# Side-chain replacements in a minibinder against YdfG

The target was the NADP-dependent 3-hydroxy acid dehydrogenase YdfG from Eubacteriales.

Target sequence: MRRRTKRIALITGASSGLGAEFARQIDQSEERIDEIWLLARREDRLREVAQSLKKACRLVPMDLTKEENLDALEMMLAADQVRIGLLINCAGFGKIGSYASVDRHQAARMIDLNCKAAVAVSQLALDFMEEGDRILEIVSASAFLPLPGLNVYAASKAFLYAYARALRKELEPRHIAVTAVCPYWIKDTEFIDGAKSTESPDSDLVIRSFPMSSRARRVVRDALWASRKGLALSCSGLPATMMHLLLPLLPTEAVLNLWMKTVK

Starting binder sequence: SEKKEKLLAALREAAAKTKDPKQKQLLNDLAEHIEDDDDDDDDYPAHLFISPGDDFIVFAGVDDDEPVVTVIDV

This is the structural model for those sequences.
């Protein structure tokens, strides 16, 4: 039987605040998406998100830092013969502190999830994507400046930002759009509170609070709009915008010294 | 929403003054995007967008009850 290829939205970090908000808005506004695949470690959290959605959902509980899980994901995509119309790379977490308080295992986990897993999922997904399909890489306003006290997190988001911008250019011949989404820090206050938690973020921790604040709703709404327009960047909030526009004009040390006054 | 109406007016004024068709189209599209939002939250923090060709930047929002719309050629 010749059936139209099932077009999915694939959302990593889907049980967290931003990931869950992406799922809700994709459910409401992305008419060409037939099914939403929700990826996170905790199936119970994924089930909670799926209960609010009208589109068909697939719950994919897995740890994306494990290579065997990436292989399993690829096999699931192939078995269902899907097209990834929309990829949301939203999995990640952060920890606040100097080198003395963020140990090497936490630092390595941030890199594994925020950088390695994000690249791996992007590379894997491209075999299932076609002209007109879209990728959103969830970065952060912290990507634009080295930040003492948020060191590895900010560095991991700078990595992802550079990756997203370069990938966008590489994919121009395939007509696949890549948008870097850079939420503002005040919005990240809930995220930072989770980053301060003595408990490791659970699976797919980007945003801990649920339901989303009105700012999260607007961030996701603007990101999906920017993605549909093929824009390279959707950067929320004045400080993130100022950091992006003004940092090339200022000596890095002056900006760092000013930042150190705000974190003491 | 008063902030919404101020921002829409500023976006439409910027679109009317802009000669570049790509910039005019993006400004008008952004105005429609904002107008279609039925959220009653009257908070429009500034947003930055980079054009598909990386050839201009749109900065738009409301800062301290004043609308800001700027287009920067790259």
């Amino acid at each position: 039987m010749r059936r139209r290829t099932k077009r999915i939205a694939l959302i990593t970090g889907a049980s967290s605040g931003l990931g869950a908000e992406f799922a809700r808005q994709i459910d409401q506004s992305e008419e060409r998406i037939d099914e939403i695949w929700l990826l996170a470690r905790r199936e119970d959290r994924l089930r909670e998100v799926a209960q609010s959605l009208k589109k068909a959902c697939r719950l994919v509980p897995m740890d994306l830092t494990k290579e065997e899980n990436l292989d399993a994901l690829e096999m699931m995509l192939a078995a269902d013969q899907v097209r990834i119309g929309l990829l949301i790379n939203c999995a990640g977490f952060g920890k606040i502190g100097s080198y003395a308080s963020v140990d090497r295992h936490q630092a390595a986990r941030m890199i594994d999830l925020n950088c390695k897993a994000a690249v791996a999922v992007s590379q894997l997904a491209l075999d299932f994507m076609e002209e007109g399909d879209r990728i959103l890489e969830i970065v952060s306003a912290s990507a634009f400046l080295p930040l003492p006290g948020l060191n590895v997190y900010a560095a991991s988001k700078a990595f992802l930002y550079a990756y997203a911008r370069a990938l966008r250019k590489e994919l121009e011949p395939r007509h696949i759009a890549v948008t870097a989404v850079c939420p503002y820090w005040i919005k990240d206050t809930e995220f930072i509170d989770g980053a301060k938690s003595t408990e490791s973020p659970d699976s797919d921790l980007v945003i801990r609070s649920f339901p989303m604040s009105s700012r999260a709703r607007r961030v996701v709404r603007d990101a999906l709009w920017a993605s549909r327009k093929g824009l390279a960047l959707s950067c929320s909030g004045l400080p993130a915008t100022m950091m992006h526009l003004l940092l090339p004009l200022l000596p890095t040390e002056a900006v760092l010294n000013l930042w150190m006054k705000t974190v003491k | 929403s008063e902030k919404k109406e101020k921002l829409l007016a500023a976006l439409r004024e910027a679109a009317a003054k802009t000669k570049d068709p790509k910039q005019k189209q993006l400004l008008n599209d952004l105005a429609e995007h904002i107008e279609d939002d039925d959220d009653d939250d009257d908070d429009y923090p500034a947003h930055l967008f980079i054009s598909p060709g990386d050839d201009f930047i749109v900065f738009a929002g409301v800062d301290d009850d004043e609308p800001v719309v700027t287009v920067i050629d790259v």

All structures and changes in binding described here were predicted by computation, and none was measured.

## 1. D29V

Asp29, in the binder's second helix, formed a salt bridge with target Lys229. The valine mutant ranked far lower than the starting design and could not be placed reliably on the target. Loss of the charge pair and valine's poor fit in helices may both have contributed.

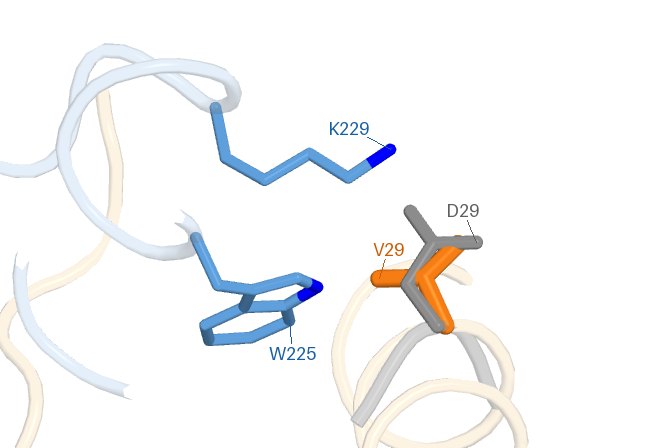
D29V beside target Trp225 and Lys229, with the old side chain gray, the new one orange and target residues blue. Only one of the repeated predictions is pictured each time, with dashes for its possible hydrogen bonds; the text follows the consensus of the predictions, so the two can differ.

## 2. D63E

Asp63, in the binder's second strand, had no lasting contact with the target. Glutamate was predicted to be beneficial, and this mutant became the running best. Glu63 rested against target Ala240, probably thanks to its extra methylene, while binder Ile50 gained a backbone hydrogen bond with target Leu233.

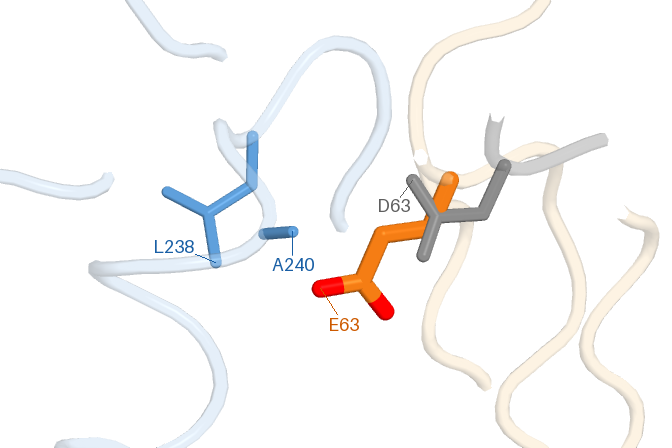
D63E near target Leu238 and Ala240.

## 3. G53R

Gly53, in a binder loop, grazed target Arg168 and Lys169. The mutant was expected to be a weaker binder and was dropped. Arg53 only brushed Arg168, and binder Pro45 lost contact with target Gly237. Placing a positive charge beside basic residues may have been unfavorable.

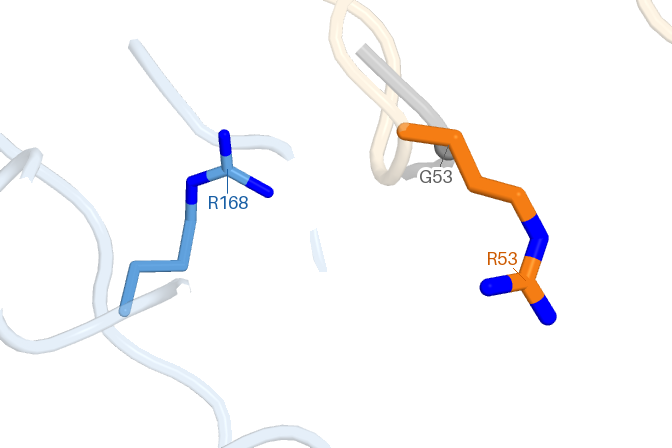
G53R beside target Arg168.

## 4. D54G

Binder Asp54 formed salt bridges with target Arg168 and Lys169 but also lay near the target's Glu172 and Glu253. Its replacement was predicted to be neutral and was not kept. Gly54 made only glancing contact with Arg168, so the attraction and repulsion removed may have roughly cancelled.

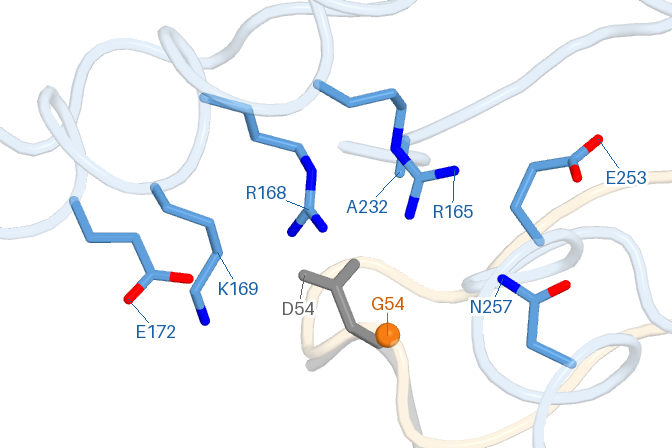
D54G among target Arg165, Arg168, Lys169, Glu172 and Glu253.

## 5. A46P/I50L

Binder Ala46, just before the first strand, shared a backbone hydrogen bond with target Gly237. Within that strand, Ile50 paired with target Ala232 and Leu233 and lay against both, as well as Glu253. The double mutant ranked higher and became the running best.

Pro46 added a backbone bond to target Leu238, while Leu50 kept the bond to Leu233 and the packing against Ala232. Binder His47 gained contacts and binder Leu26 lost some. Proline may have stiffened the entry to the strand, but neither replacement was tested alone.

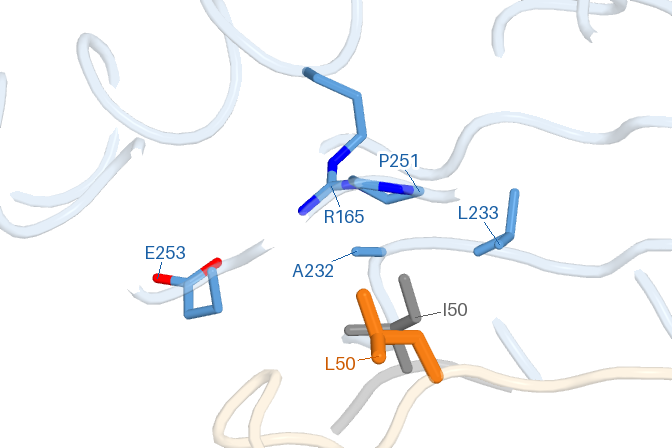
I50L beside target Ala232, Leu233 and Glu253.

## 6. H47S/L50M

Binder His47 was hydrogen-bonded to target Asp222, Ser234 and Ser236, and binder Leu50 leaned on target Ala232. Together the replacements were predicted to be beneficial, and both were carried forward.

Ser47 made only faint contacts, whereas Met50 covered both Ala232 and Leu233 of the target. Binder Leu26 regained target Trp225 and Leu231, and binder Asp42 formed a salt bridge with target Arg218. The histidine's hydrogen bonds appeared dispensable, perhaps because the new pair let neighboring residues settle better.

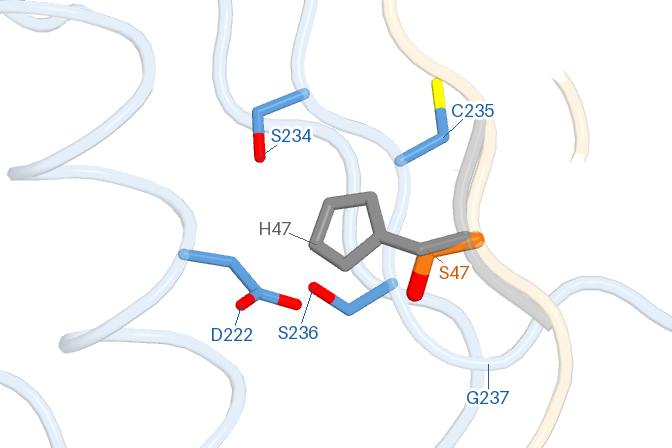
H47S beside target Asp222, Ser234 and Ser236.

## 7. L48M/D54G

Leu48, in the binder's first strand, touched target Leu233, Cys235 and Leu238. Binder Asp54 formed salt bridges with target Arg165, Arg168 and Lys169, close to the acidic Glu253. Expected to be a stronger binder, this mutant became the running best.

Met48 kept the backbone bond to Cys235 and exchanged Leu233 for target Leu246, Gly54 gave up the salt bridges, and binder Ile57 reached target Leu250. The earlier neutral result for D54G pointed toward methionine as the cause, although that test had a different background.

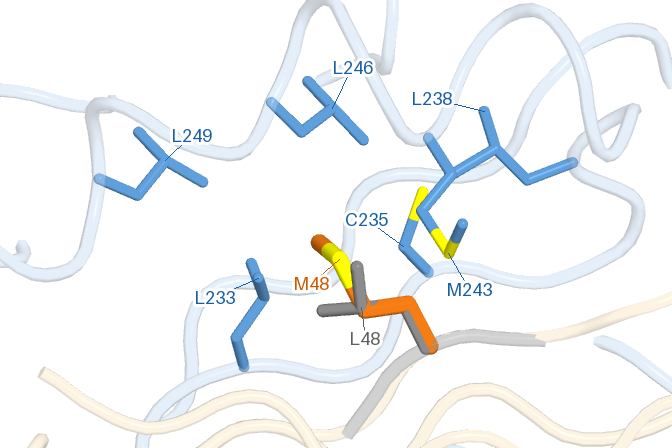
L48M among target Leu233, Cys235, Leu238 and Leu246.

## 8. I57V/F59I

In the binder's second strand, Ile57 touched target Leu250, and Phe59 covered target Leu238, Ala240 and Met243. The mutant ranked about level with the running best and was set aside. Val57 shifted to target Leu247 and Ile59 retained only Met243, suggesting that this hydrophobic patch tolerated smaller side chains.

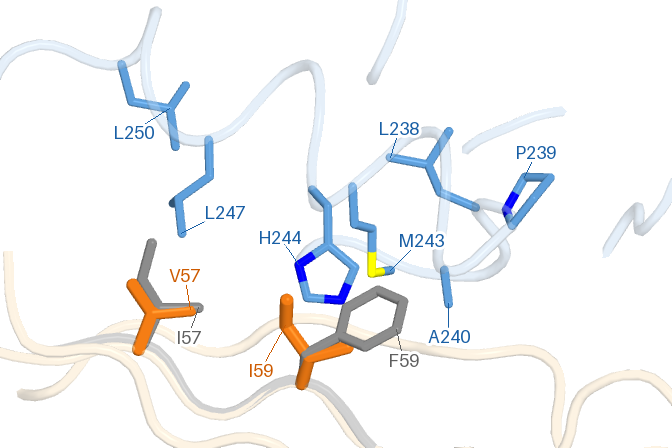
I57V/F59I facing target Leu238, Met243, Leu247 and Leu250.

## 9. G53E

Binder Gly53 lay at the fringe of target Arg168, Lys169, Glu253 and Asn257. Glutamate was predicted to be neutral and was not adopted. It formed no salt bridge despite the basic residues nearby. Its tolerance suggested that arginine's earlier cost was not simply the loss of glycine.

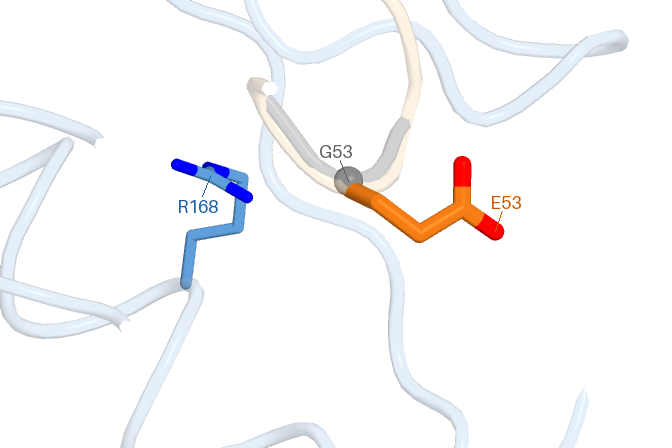
G53E beside target Arg168.

## 10. L30F

Leu30, in the binder's second helix, rested on target Trp225. Predicted binding was essentially unchanged by the replacement, so leucine stayed. Phe30 met the same tryptophan and nothing more, which probably explained why the larger ring brought no advantage.

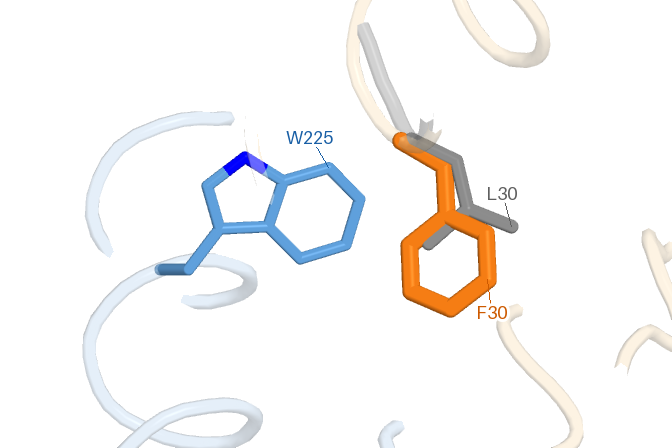
L30F against target Trp225.

## 11. F59Q/V74L

Binder Phe59 contacted target Leu238, Ala240 and Met243, and the binder's terminal Val74 contacted target Leu250. The pair of replacements was predicted to be neutral and was not retained. Gln59 lost Leu238, while Leu74 added target Ala254. Either both positions were permissive or a loss offset a gain.

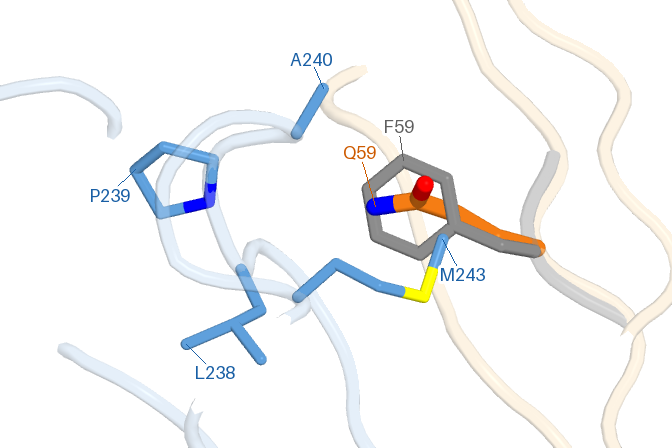
F59Q near target Leu238, Ala240 and Met243.

## 12. S47I/M50I

Binder Ser47 was now hydrogen-bonded to the backbone of target Gly237, and binder Met50 lay against target Ala232, Leu233 and Glu253. This mutant ranked lower, leaving the running best in place.

Ile47 traded the hydrogen bond for packing against target Asp222, Cys235 and Ser236. Ile50 kept its backbone pairing but lost Glu253. A branched hydrocarbon may have suited the polar surroundings of position 47 poorly, although the two effects were not separated.

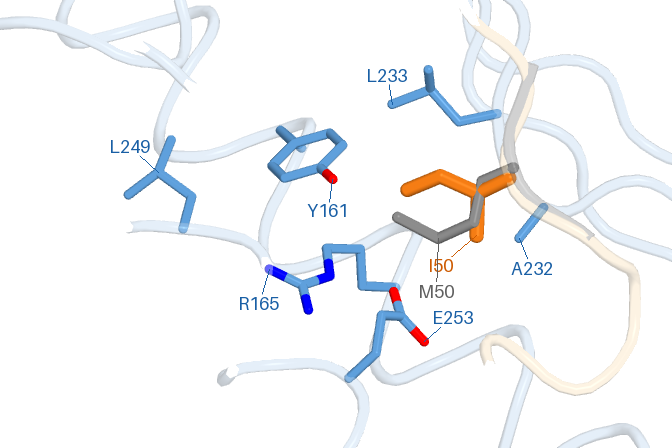
M50I beside target Ala232, Leu233 and Glu253.

## 13. M48F

Binder Met48 nestled among target Cys235, Leu238 and Leu246. With phenylalanine the design ranked about the same, and methionine was kept. Phe48 preserved those contacts and added target Leu233, so the site seemed to accept either large hydrophobic side chain.

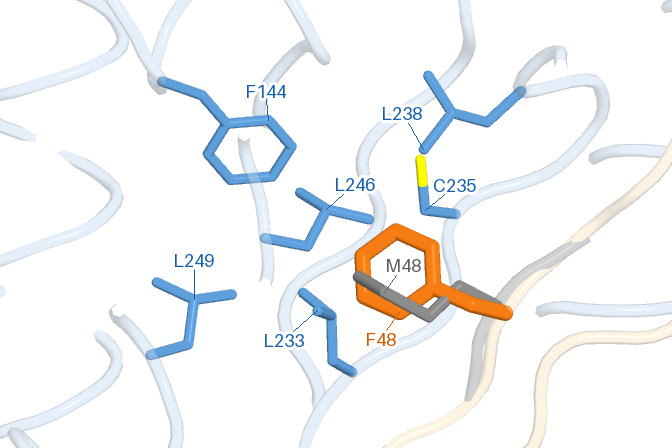
M48F among target Leu233, Cys235, Leu238 and Leu246.

## 14. D73N

Asp73, in the binder's third strand, scarcely reached target Leu250. Removing its charge was predicted to be neutral, and the running best stood. Asn73 was equally peripheral, consistent with a position that contributed little to recognition.

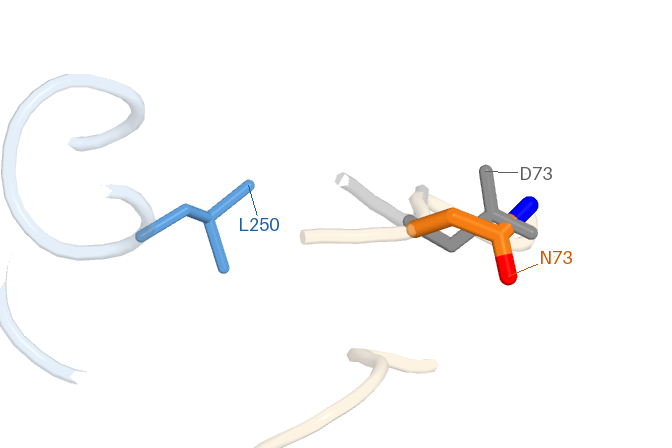
D73N near target Leu250.

## 15. D29K

Binder Asp29 still held its salt bridge with target Lys229. The charge reversal was predicted to be deleterious and was discarded. Lys29 remained against Lys229, presumably turning attraction into repulsion. Valine had cost more in the starting design, so charge was perhaps not the only requirement here.

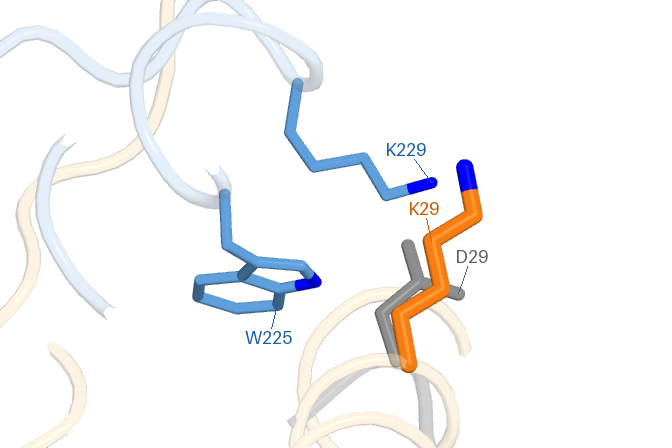
D29K beside target Trp225 and Lys229.

## 16. P46E

Binder Pro46 made backbone hydrogen bonds with target Gly237 and Leu238. The glutamate mutant ranked lower and was not pursued. Those bonds survived, but binder Asp42, Met48 and Phe59 lost contacts with target Arg218, Leu238 and Ala240, respectively. Proline's rigidity may therefore have helped position the surrounding chain.

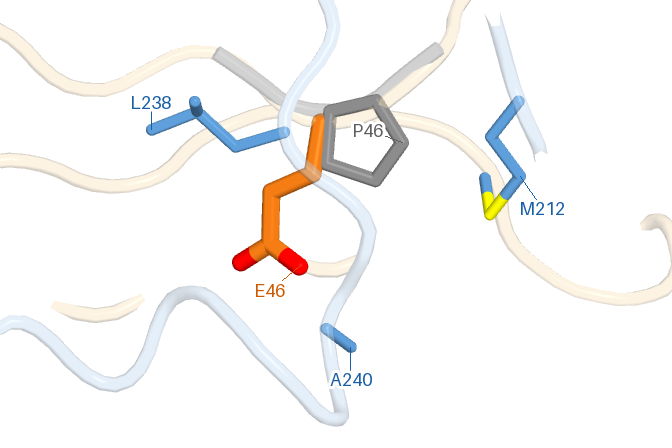
P46E near target Met212, Leu238 and Ala240.

## 17. P46E/F49L

Binder Pro46 paired with the target backbone, while Phe49, in the binder's first strand, sat among target Asp222, Trp225, Ala226, Leu231 and Ser234. The double mutant was expected to be a far weaker binder and was rejected.

Leu49 no longer reached Asp222 or Ala226, and Glu46 lost the bond to target Leu238 while touching Thr241. Because P46E alone had cost less, the extra penalty implicated F49L, probably through incomplete filling of the ring's site.

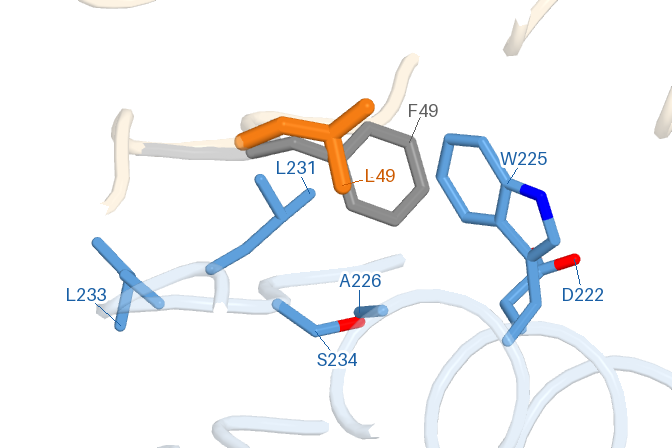
F49L among target Asp222, Trp225, Ala226 and Leu231.

## 18. D39F/F49H

Asp39, in the binder's acidic loop, formed a salt bridge with target Arg217, and binder Phe49 occupied its site beside target Trp225. This mutant ranked lower, and neither replacement was kept.

Phe39 lay along target Arg217, Arg218 and Arg221, and binder Asp37 lost its salt bridges as binder Asp38 took up Arg217. His49 hydrogen-bonded to target Ser234 but lost target Asp222 and Ala226. Either disturbed charge pairing or the smaller, more polar ring could have been responsible.

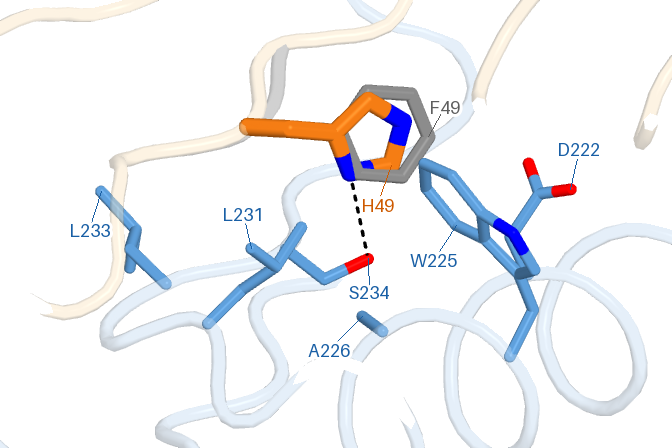
F49H among target Trp225, Ala226, Leu231 and Ser234.

## The final design and what the predictions favored

The best design overall was mutant 7, which carried A46P/H47S/L48M/I50M/D54G/D63E. It ranked far higher than the starting design, and its interface was modelled with confidence.

Final binder sequence: SEKKEKLLAALREAAAKTKDPKQKQLLNDLAEHIEDDDDDDDDYPPSMFMSPGGDFIVFAGVEDDEPVVTVIDV

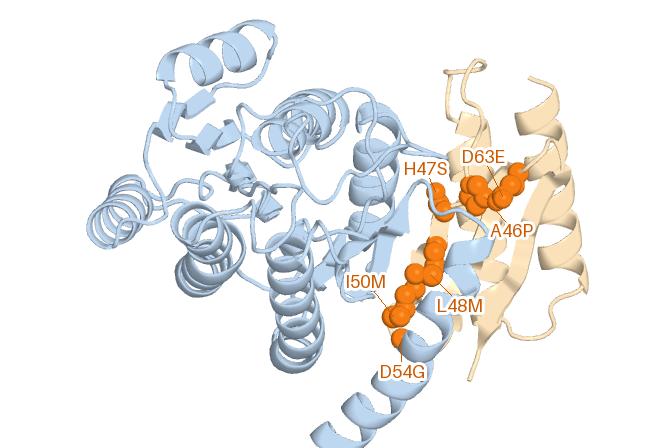
The final complex, with the target pale blue, the binder pale orange and side chains that differ from the start as orange spheres.

The predictions favored a binder whose residues 46 to 50 paired, backbone to backbone, with target Ala232 to Leu238. The preferred segment had a rigid proline at 46, a small polar serine at 47, methionine or phenylalanine at 48, phenylalanine at 49 and methionine at 50. The preferences at 47 and 50 rested only on paired replacements.

Around this core, the favored binder placed hydrophobic residues 26 and 30, along with His33, against target Trp225. Its Asp29 met target Lys229, its acidic loop faced target Arg217, Arg218 and Arg221, and its Glu63 reached target Ala240. Binder positions 57, 59, 72 and 74 covered the target's hydrophobic helix from Met243 to Leu250, where the replacements tried were tolerated.

The predictions disfavored valine or lysine at binder position 29, arginine at 53, glutamate at 46, isoleucine at both 47 and 50, and the mutants that gave up Phe49. Additional contacts alone, as with Phe48, did not ensure stronger predicted binding.